Student: The target is a PIN domain-containing protein from Cyanophyceae: MNQVIILDTGPLGLVTNPKLSPESIECARWLQNHINSGSRVIIPEIADYEVRRELLRANKIKGIARLDDLAKFLEYLPITTTAMQKAA

The starting binder is a nanobody: QVQLQESGGGLVQAGGSLRLSCAASGSIDDDDPMGWYRQAPGKEREFVAAILFYGLMKYRDSVKGRFTISRDNAKNTVYLQMNSLKPEDTAVYYCAADESGDGLEYDYWGQGTQVTVSS

Numbering runs sequentially along each chain, without an antibody scheme. How does the binder sit?

Tutor: Every structure and binding outcome here comes from computation rather than experiment. The nanobody lies across a mostly helical surface. In CDR1, Asp31 forms a salt bridge with target Arg66. In CDR2, Leu52, Phe53, Tyr54 and Leu56 cover a largely hydrophobic patch including target Ala28, Leu31, Leu70 and Phe73. In CDR3, Asp98 pairs with target Lys72 but lies near the target's similarly charged Asp69.

Student: The first step combines D30S, Y54L and M57T. What do the original residues touch, and what happens?

Tutor: Binder Asp30 has no lasting contact, Tyr54 rests against target Val15, Leu20, Ser24 and Ala28, and the binder's Met57 backbone hydrogen-bonds to target Gln32. Predicted affinity increases, so this becomes the template, the design that later changes build on. Ser30 stays free, Leu54 keeps the Ala28 contact, and Thr57 adds a side-chain hydrogen bond to Gln32. That hydroxyl may help, but the changes cannot be credited separately.

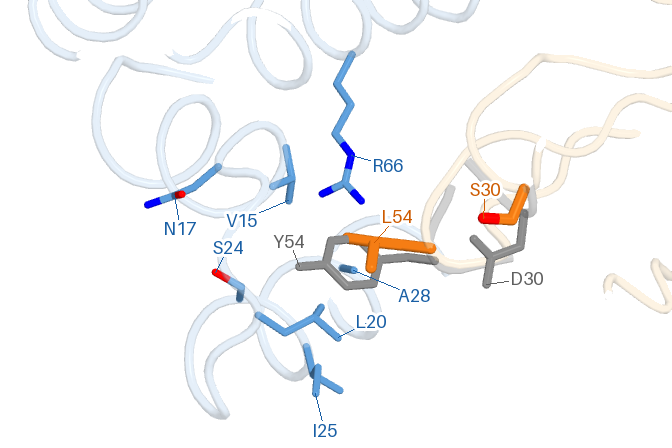
Y54L and D30S, with old side chains gray, new ones orange, and target residues including Val15, Ala28 and Arg66 blue. In every panel, a dashed line is a polar contact in that particular model; some don't hold up in repeat predictions, and the text doesn't count them.

Student: What about D31L, F53V and L104H?

Tutor: Binder Asp31 meets target Lys62 and Arg66, Phe53 lies against target Arg66 and Leu70, and Leu104 grazes target Lys72. Predicted binding is greatly reduced. The variant cannot be placed reliably, so its contacts are unknown. Removing both a salt bridge and an aromatic ring is a plausible cause.

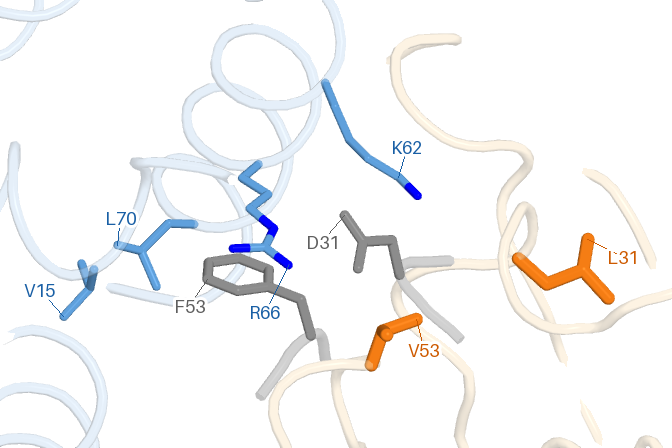
D31L and F53V laid onto the template's pose, near target Lys62, Arg66 and Leu70.

Student: How does P33E fare?

Tutor: Binder Pro33 sits against target Asp69. The change is predicted to impair binding. Glutamate only brushes target Asp69, Lys72 and Phe73, perhaps because the two acids repel.

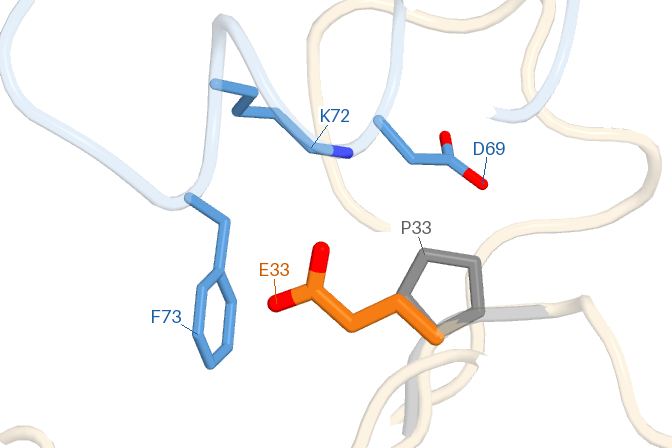
P33E beside target Asp69, Lys72 and Phe73.

Student: And L52R, L56F and K58R together?

Tutor: Binder Leu52 contacts target Asp69, Leu70 and Phe73, while Leu56 contacts target Ala28, Leu31 and Gln32. Binder Lys58 lies along target Ile35 and Phe73, hydrogen-bonding to the latter's backbone. The calculation strongly disfavors this combination and gives no dependable pose. Added charge and bulk may fit this hydrophobic patch poorly.

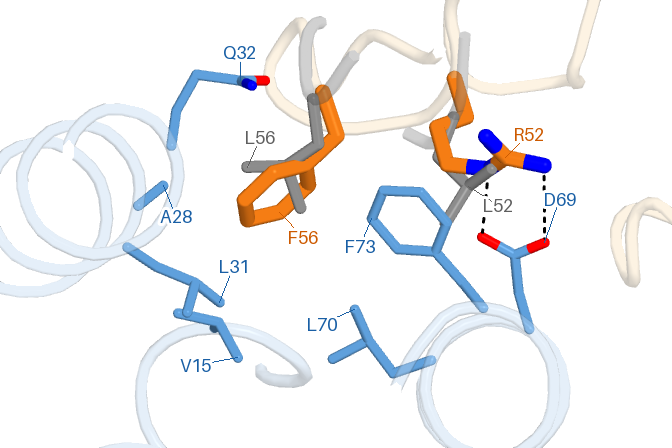
L56F and L52R with target Leu31, Gln32, Leu70 and Phe73.

Student: What do S100D, G101D and G103Y do in CDR3?

Tutor: Binder Ser100 has no stable partner, Gly101 skims target Ala65, Asp68 and Asp69, and Gly103 skims target Lys72. The modelled interaction gets weaker. Binder Asp100 and Asp29 now engage target Lys62, but Asp101 only grazes Ala65, Tyr103 finds no partner, and Thr57 loses a hydrogen bond to target Gln32. Extra negative charge near the target's aspartates may be unwelcome.

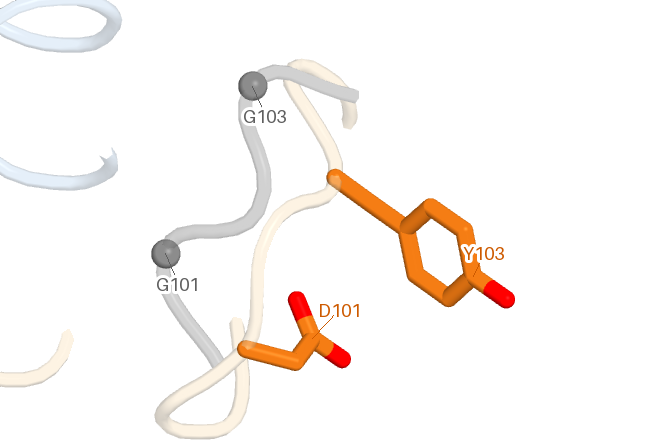
G101D and G103Y, with the old binder laid onto the new pose.

Student: What happens with L52I?

Tutor: Binder Leu52 touches target Asp69, Leu70 and Phe73. Predicted binding is improved, and Ile52 enters the template. It keeps only the Phe73 contact, while binder Phe53 gains Asp69. Isoleucine branches closer to the backbone and may let its neighbour settle better, though the contacts alone do not explain the gain.

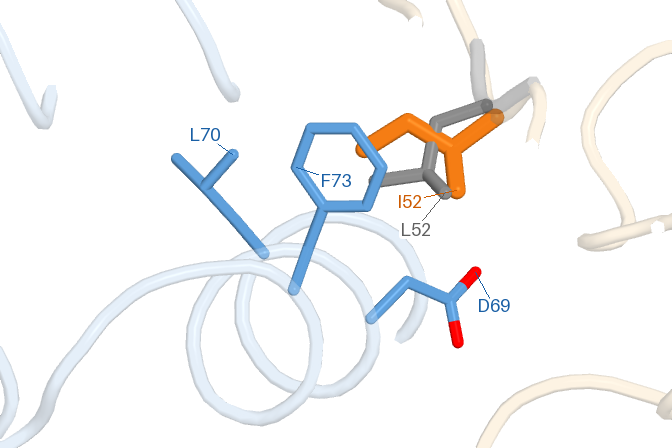
L52I beside target Asp69, Leu70 and Phe73.

Student: How about D31S, L54F and D102I?

Tutor: Binder Asp31 touches target Lys62 and pairs with Arg66, Leu54 rests on target Ala28, and Asp102 is unengaged. Predicted affinity decreases. Phe54 spreads over target Val15, Leu20, Ser24 and Ala28, while Ser31 and Ile102 merely brush target Asp69 and Lys72, respectively. The binder's Gly103 backbone also bonds to Lys72. Losing the salt bridge may outweigh these additions.

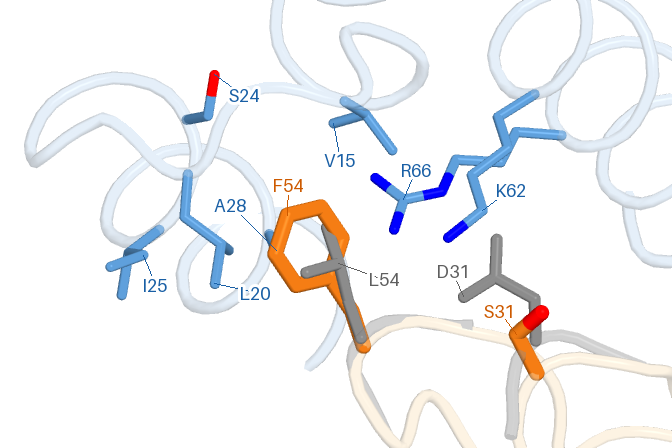
L54F and D31S with target Val15, Leu20, Ala28, Lys62 and Arg66.

Student: What does G101S do?

Tutor: Binder Gly101 lightly touches target Asp68 and Asp69. Predicted binding is essentially unchanged, so the template keeps glycine. Serine meets target Ala65 and hydrogen-bonds to Asp69, but such a bond may do little more than replace one to water.

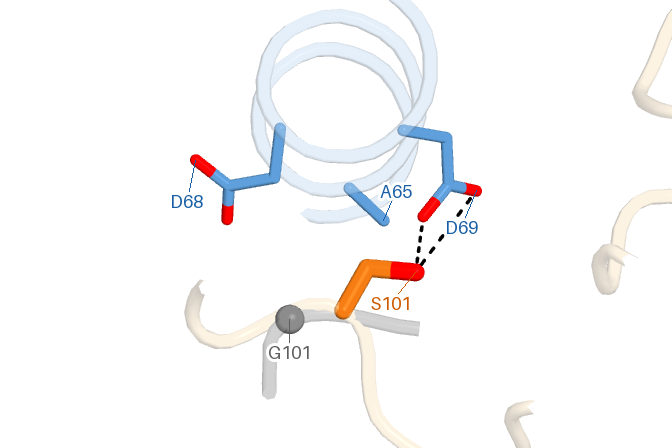
G101S near target Ala65, Asp68 and Asp69.

Student: And L56N?

Tutor: Binder Leu56 nestles against target Leu31, Gln32 and Phe73. The modelled interaction gets much weaker. Asparagine still touches Phe73 and hydrogen-bonds to Gln32 and the target's Ala28 backbone, but loses Leu31. Polar bonds apparently cannot replace hydrophobic packing here.

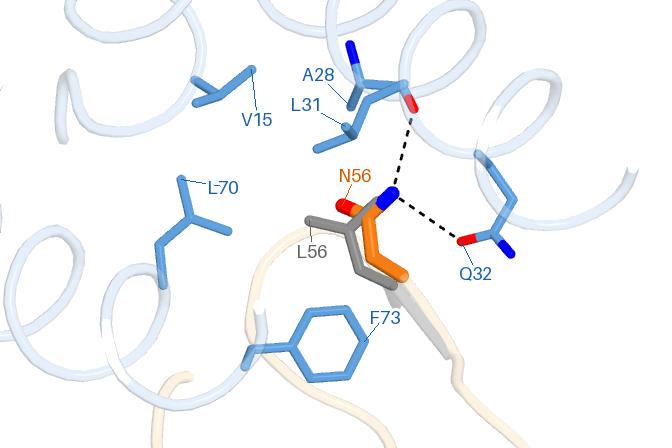
L56N among target Ala28, Leu31, Gln32 and Phe73.

Student: What comes of D31Y?

Tutor: Binder Asp31 leans on target Lys62 and forms the salt bridge to Arg66. Predicted affinity decreases sharply. Tyrosine only grazes target Leu20 and Arg66, and a new salt bridge from binder Asp29 to Lys62 does not compensate. Like the leucine and serine variants, this suggests that the position needs its negative charge.

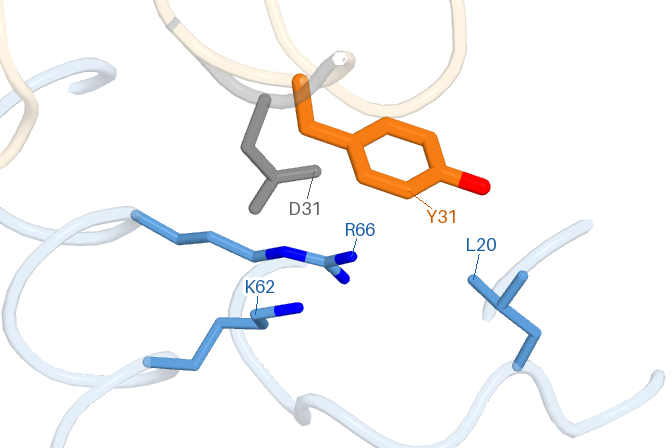
D31Y with target Leu20, Lys62 and Arg66.

Student: How does G103R compare with the template?

Tutor: Binder Gly103 just reaches target Lys72. Predicted binding stays about level, and the change is not kept. Arginine forms a salt bridge with target Asp68, and the binder's Asp102 backbone bonds to Lys72. However, the new charge also approaches the target's Arg52, so repulsion may cancel the attraction.

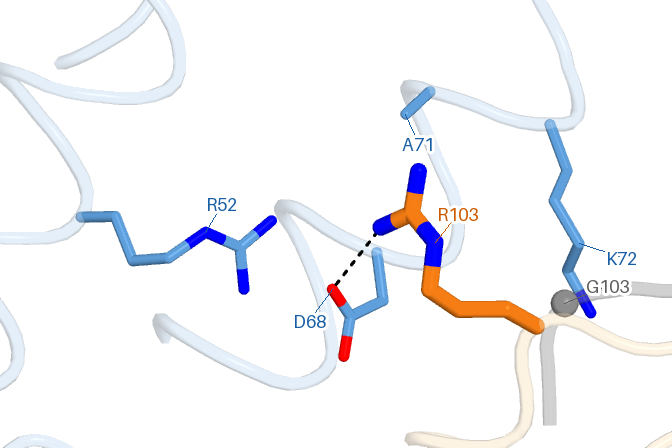
G103R near target Arg52, Asp68 and Lys72.

Student: What about D102R?

Tutor: Binder Asp102 has no persistent contact. Predicted affinity increases greatly, making this the template. The backbones of binder Gly101, Arg102 and Gly103 now hydrogen-bond to target Asp69, which binder Pro33 and Phe53 release. Binder Leu104 settles against target Asp69, Lys72 and Phe73. The arginine forms no salt bridge, so reversing the charge probably helps by letting the loop approach this acidic spot.

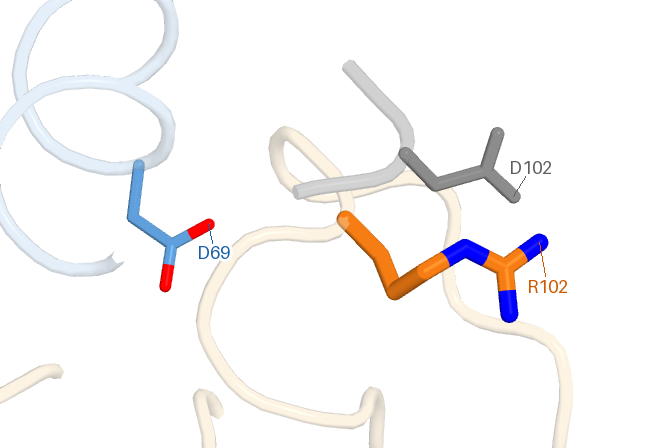
D102R beside target Asp69.

Student: What does L104Y do?

Tutor: Binder Leu104 lies against target Asp69, Lys72 and Phe73. The change is disfavored by the calculation. Tyrosine retains only Lys72, and binder Arg102 and Gly103 lose their backbone bonds to Asp69, although binder Phe53 and Ser100 gain contact with it. The larger ring may displace the loop.

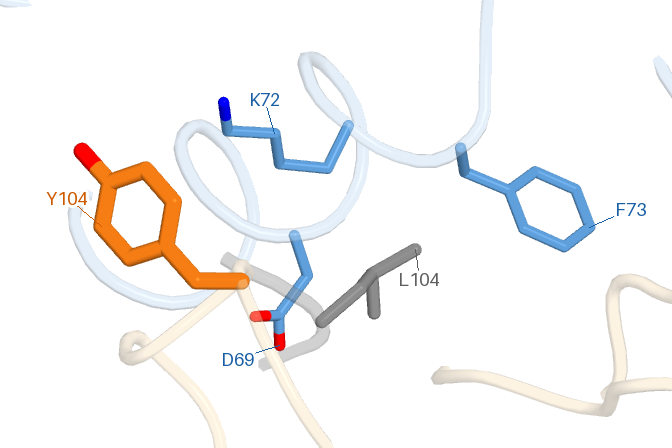
L104Y with target Asp69, Lys72 and Phe73.

Student: And the step with I52L, G55S and L104R?

Tutor: Binder Ile52 touches target Phe73, Gly55 brushes target Gln32, and Leu104 covers target Asp69, Lys72 and Phe73. This set is predicted to impair binding severely. Leu52 regains its earlier contacts, Ser55 still brushes Gln32, and Arg104 hardly reaches Lys72. The CDR3 backbone bonds to Asp69 vanish, while binder Pro33 returns to Asp69 and Asp98 to Lys72. A positive charge beside that lysine may dislodge the loop, though the other changes could contribute.

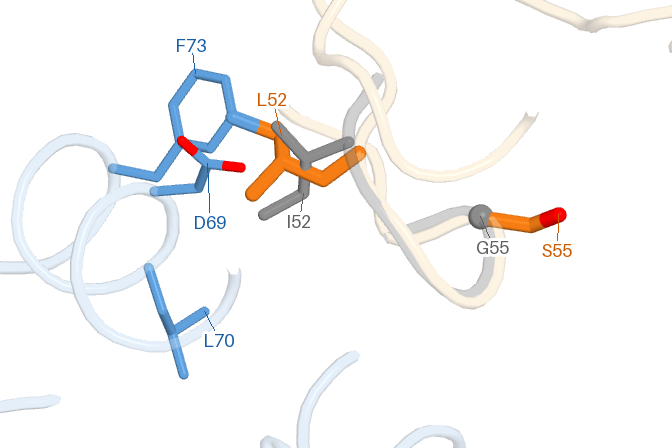
I52L and G55S with target Asp69, Leu70 and Phe73.

Student: How does G101S fare on this template?

Tutor: Binder Gly101 now bonds through its backbone to target Asp69. Predicted binding is reduced. Serine holds no steady contact, and binder Arg102 and Leu104 let go of Asp69 as Pro33 and Phe53 return to it. The same change is neutral on the earlier template, which suggests that this loop shape depends on glycine's small size or flexibility.

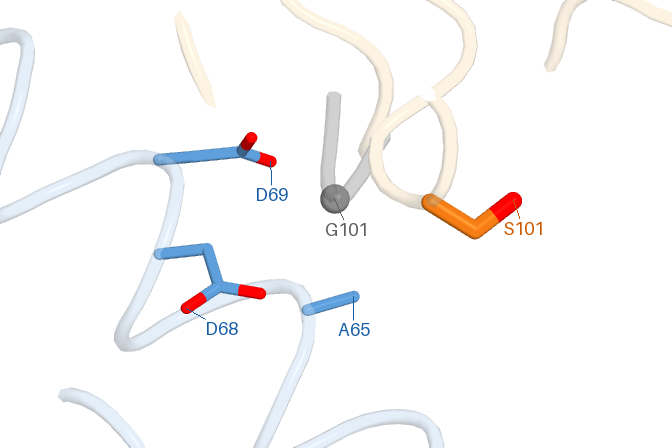
G101S beside target Ala65, Asp68 and Asp69.

Student: What about G101S, R102Y and G103S together?

Tutor: Binder Gly101, Arg102 and Gly103 each offer their backbone to target Asp69. The modelled interaction gets far weaker. Ser101 grazes target Asp68 and Lys72, Tyr102 grazes target Ile64, and the Ser103 backbone bonds to Lys72 instead. Binder Leu104 loses target Asp69 and Phe73, while binder Pro33, Phe53 and Asp98 resume earlier contacts. The loop seems to lose its fit, though no single change can be blamed.

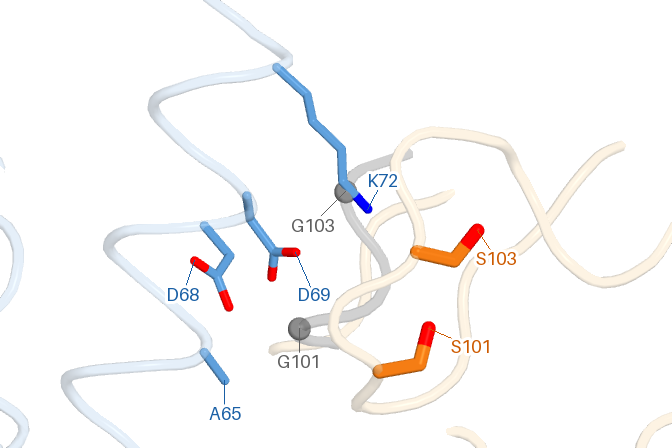
G101S and G103S near target Ala65, Asp68, Asp69 and Lys72.

Student: Which design comes out best overall?

Tutor: It carries D30S, L52I, Y54L, M57T and D102R, and its predicted binding is greatly improved over the start, with a confidently modelled interface: QVQLQESGGGLVQAGGSLRLSCAASGSIDSDDPMGWYRQAPGKEREFVAAIIFLGLTKYRDSVKGRFTISRDNAKNTVYLQMNSLKPEDTAVYYCAADESGRGLEYDYWGQGTQVTVSS

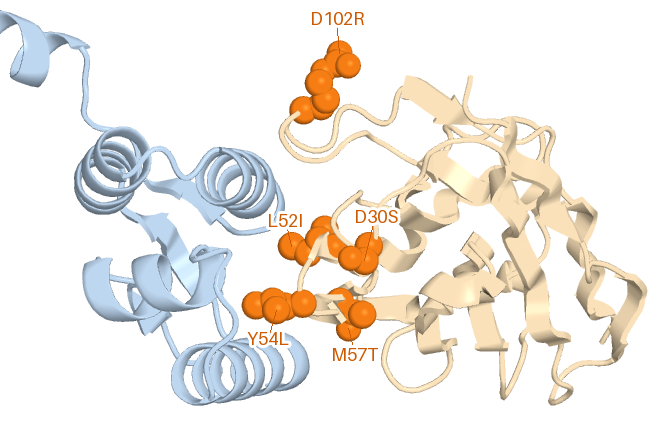
The final complex, with the target pale blue, the binder pale orange, and side chains that differ from the start as orange spheres.

Student: So what does this target want from a binder?

Tutor: The predictions favor a hydrophobic CDR2 with polar anchors around it. Binder Ile52, Phe53, Leu54 and Leu56 cover target Val15, Ala28, Leu31, Leu70 and Phe73. Around them, binder Asp31 pairs with target Arg66, Thr57 hydrogen-bonds to target Gln32, and Lys58 bonds to the target's Phe73 backbone. Single changes support Asp31, Ile52 and Leu56, while the evidence for the others comes from combinations.

In CDR3, they favor Arg102 flanked by glycines, presenting the loop's backbone to target Asp69, with aliphatic Leu104 packed alongside. They argue against removing the acid at binder position 31, placing acids at 33 or 102, making 56 polar, or enlarging 101 or 104 once that loop is seated.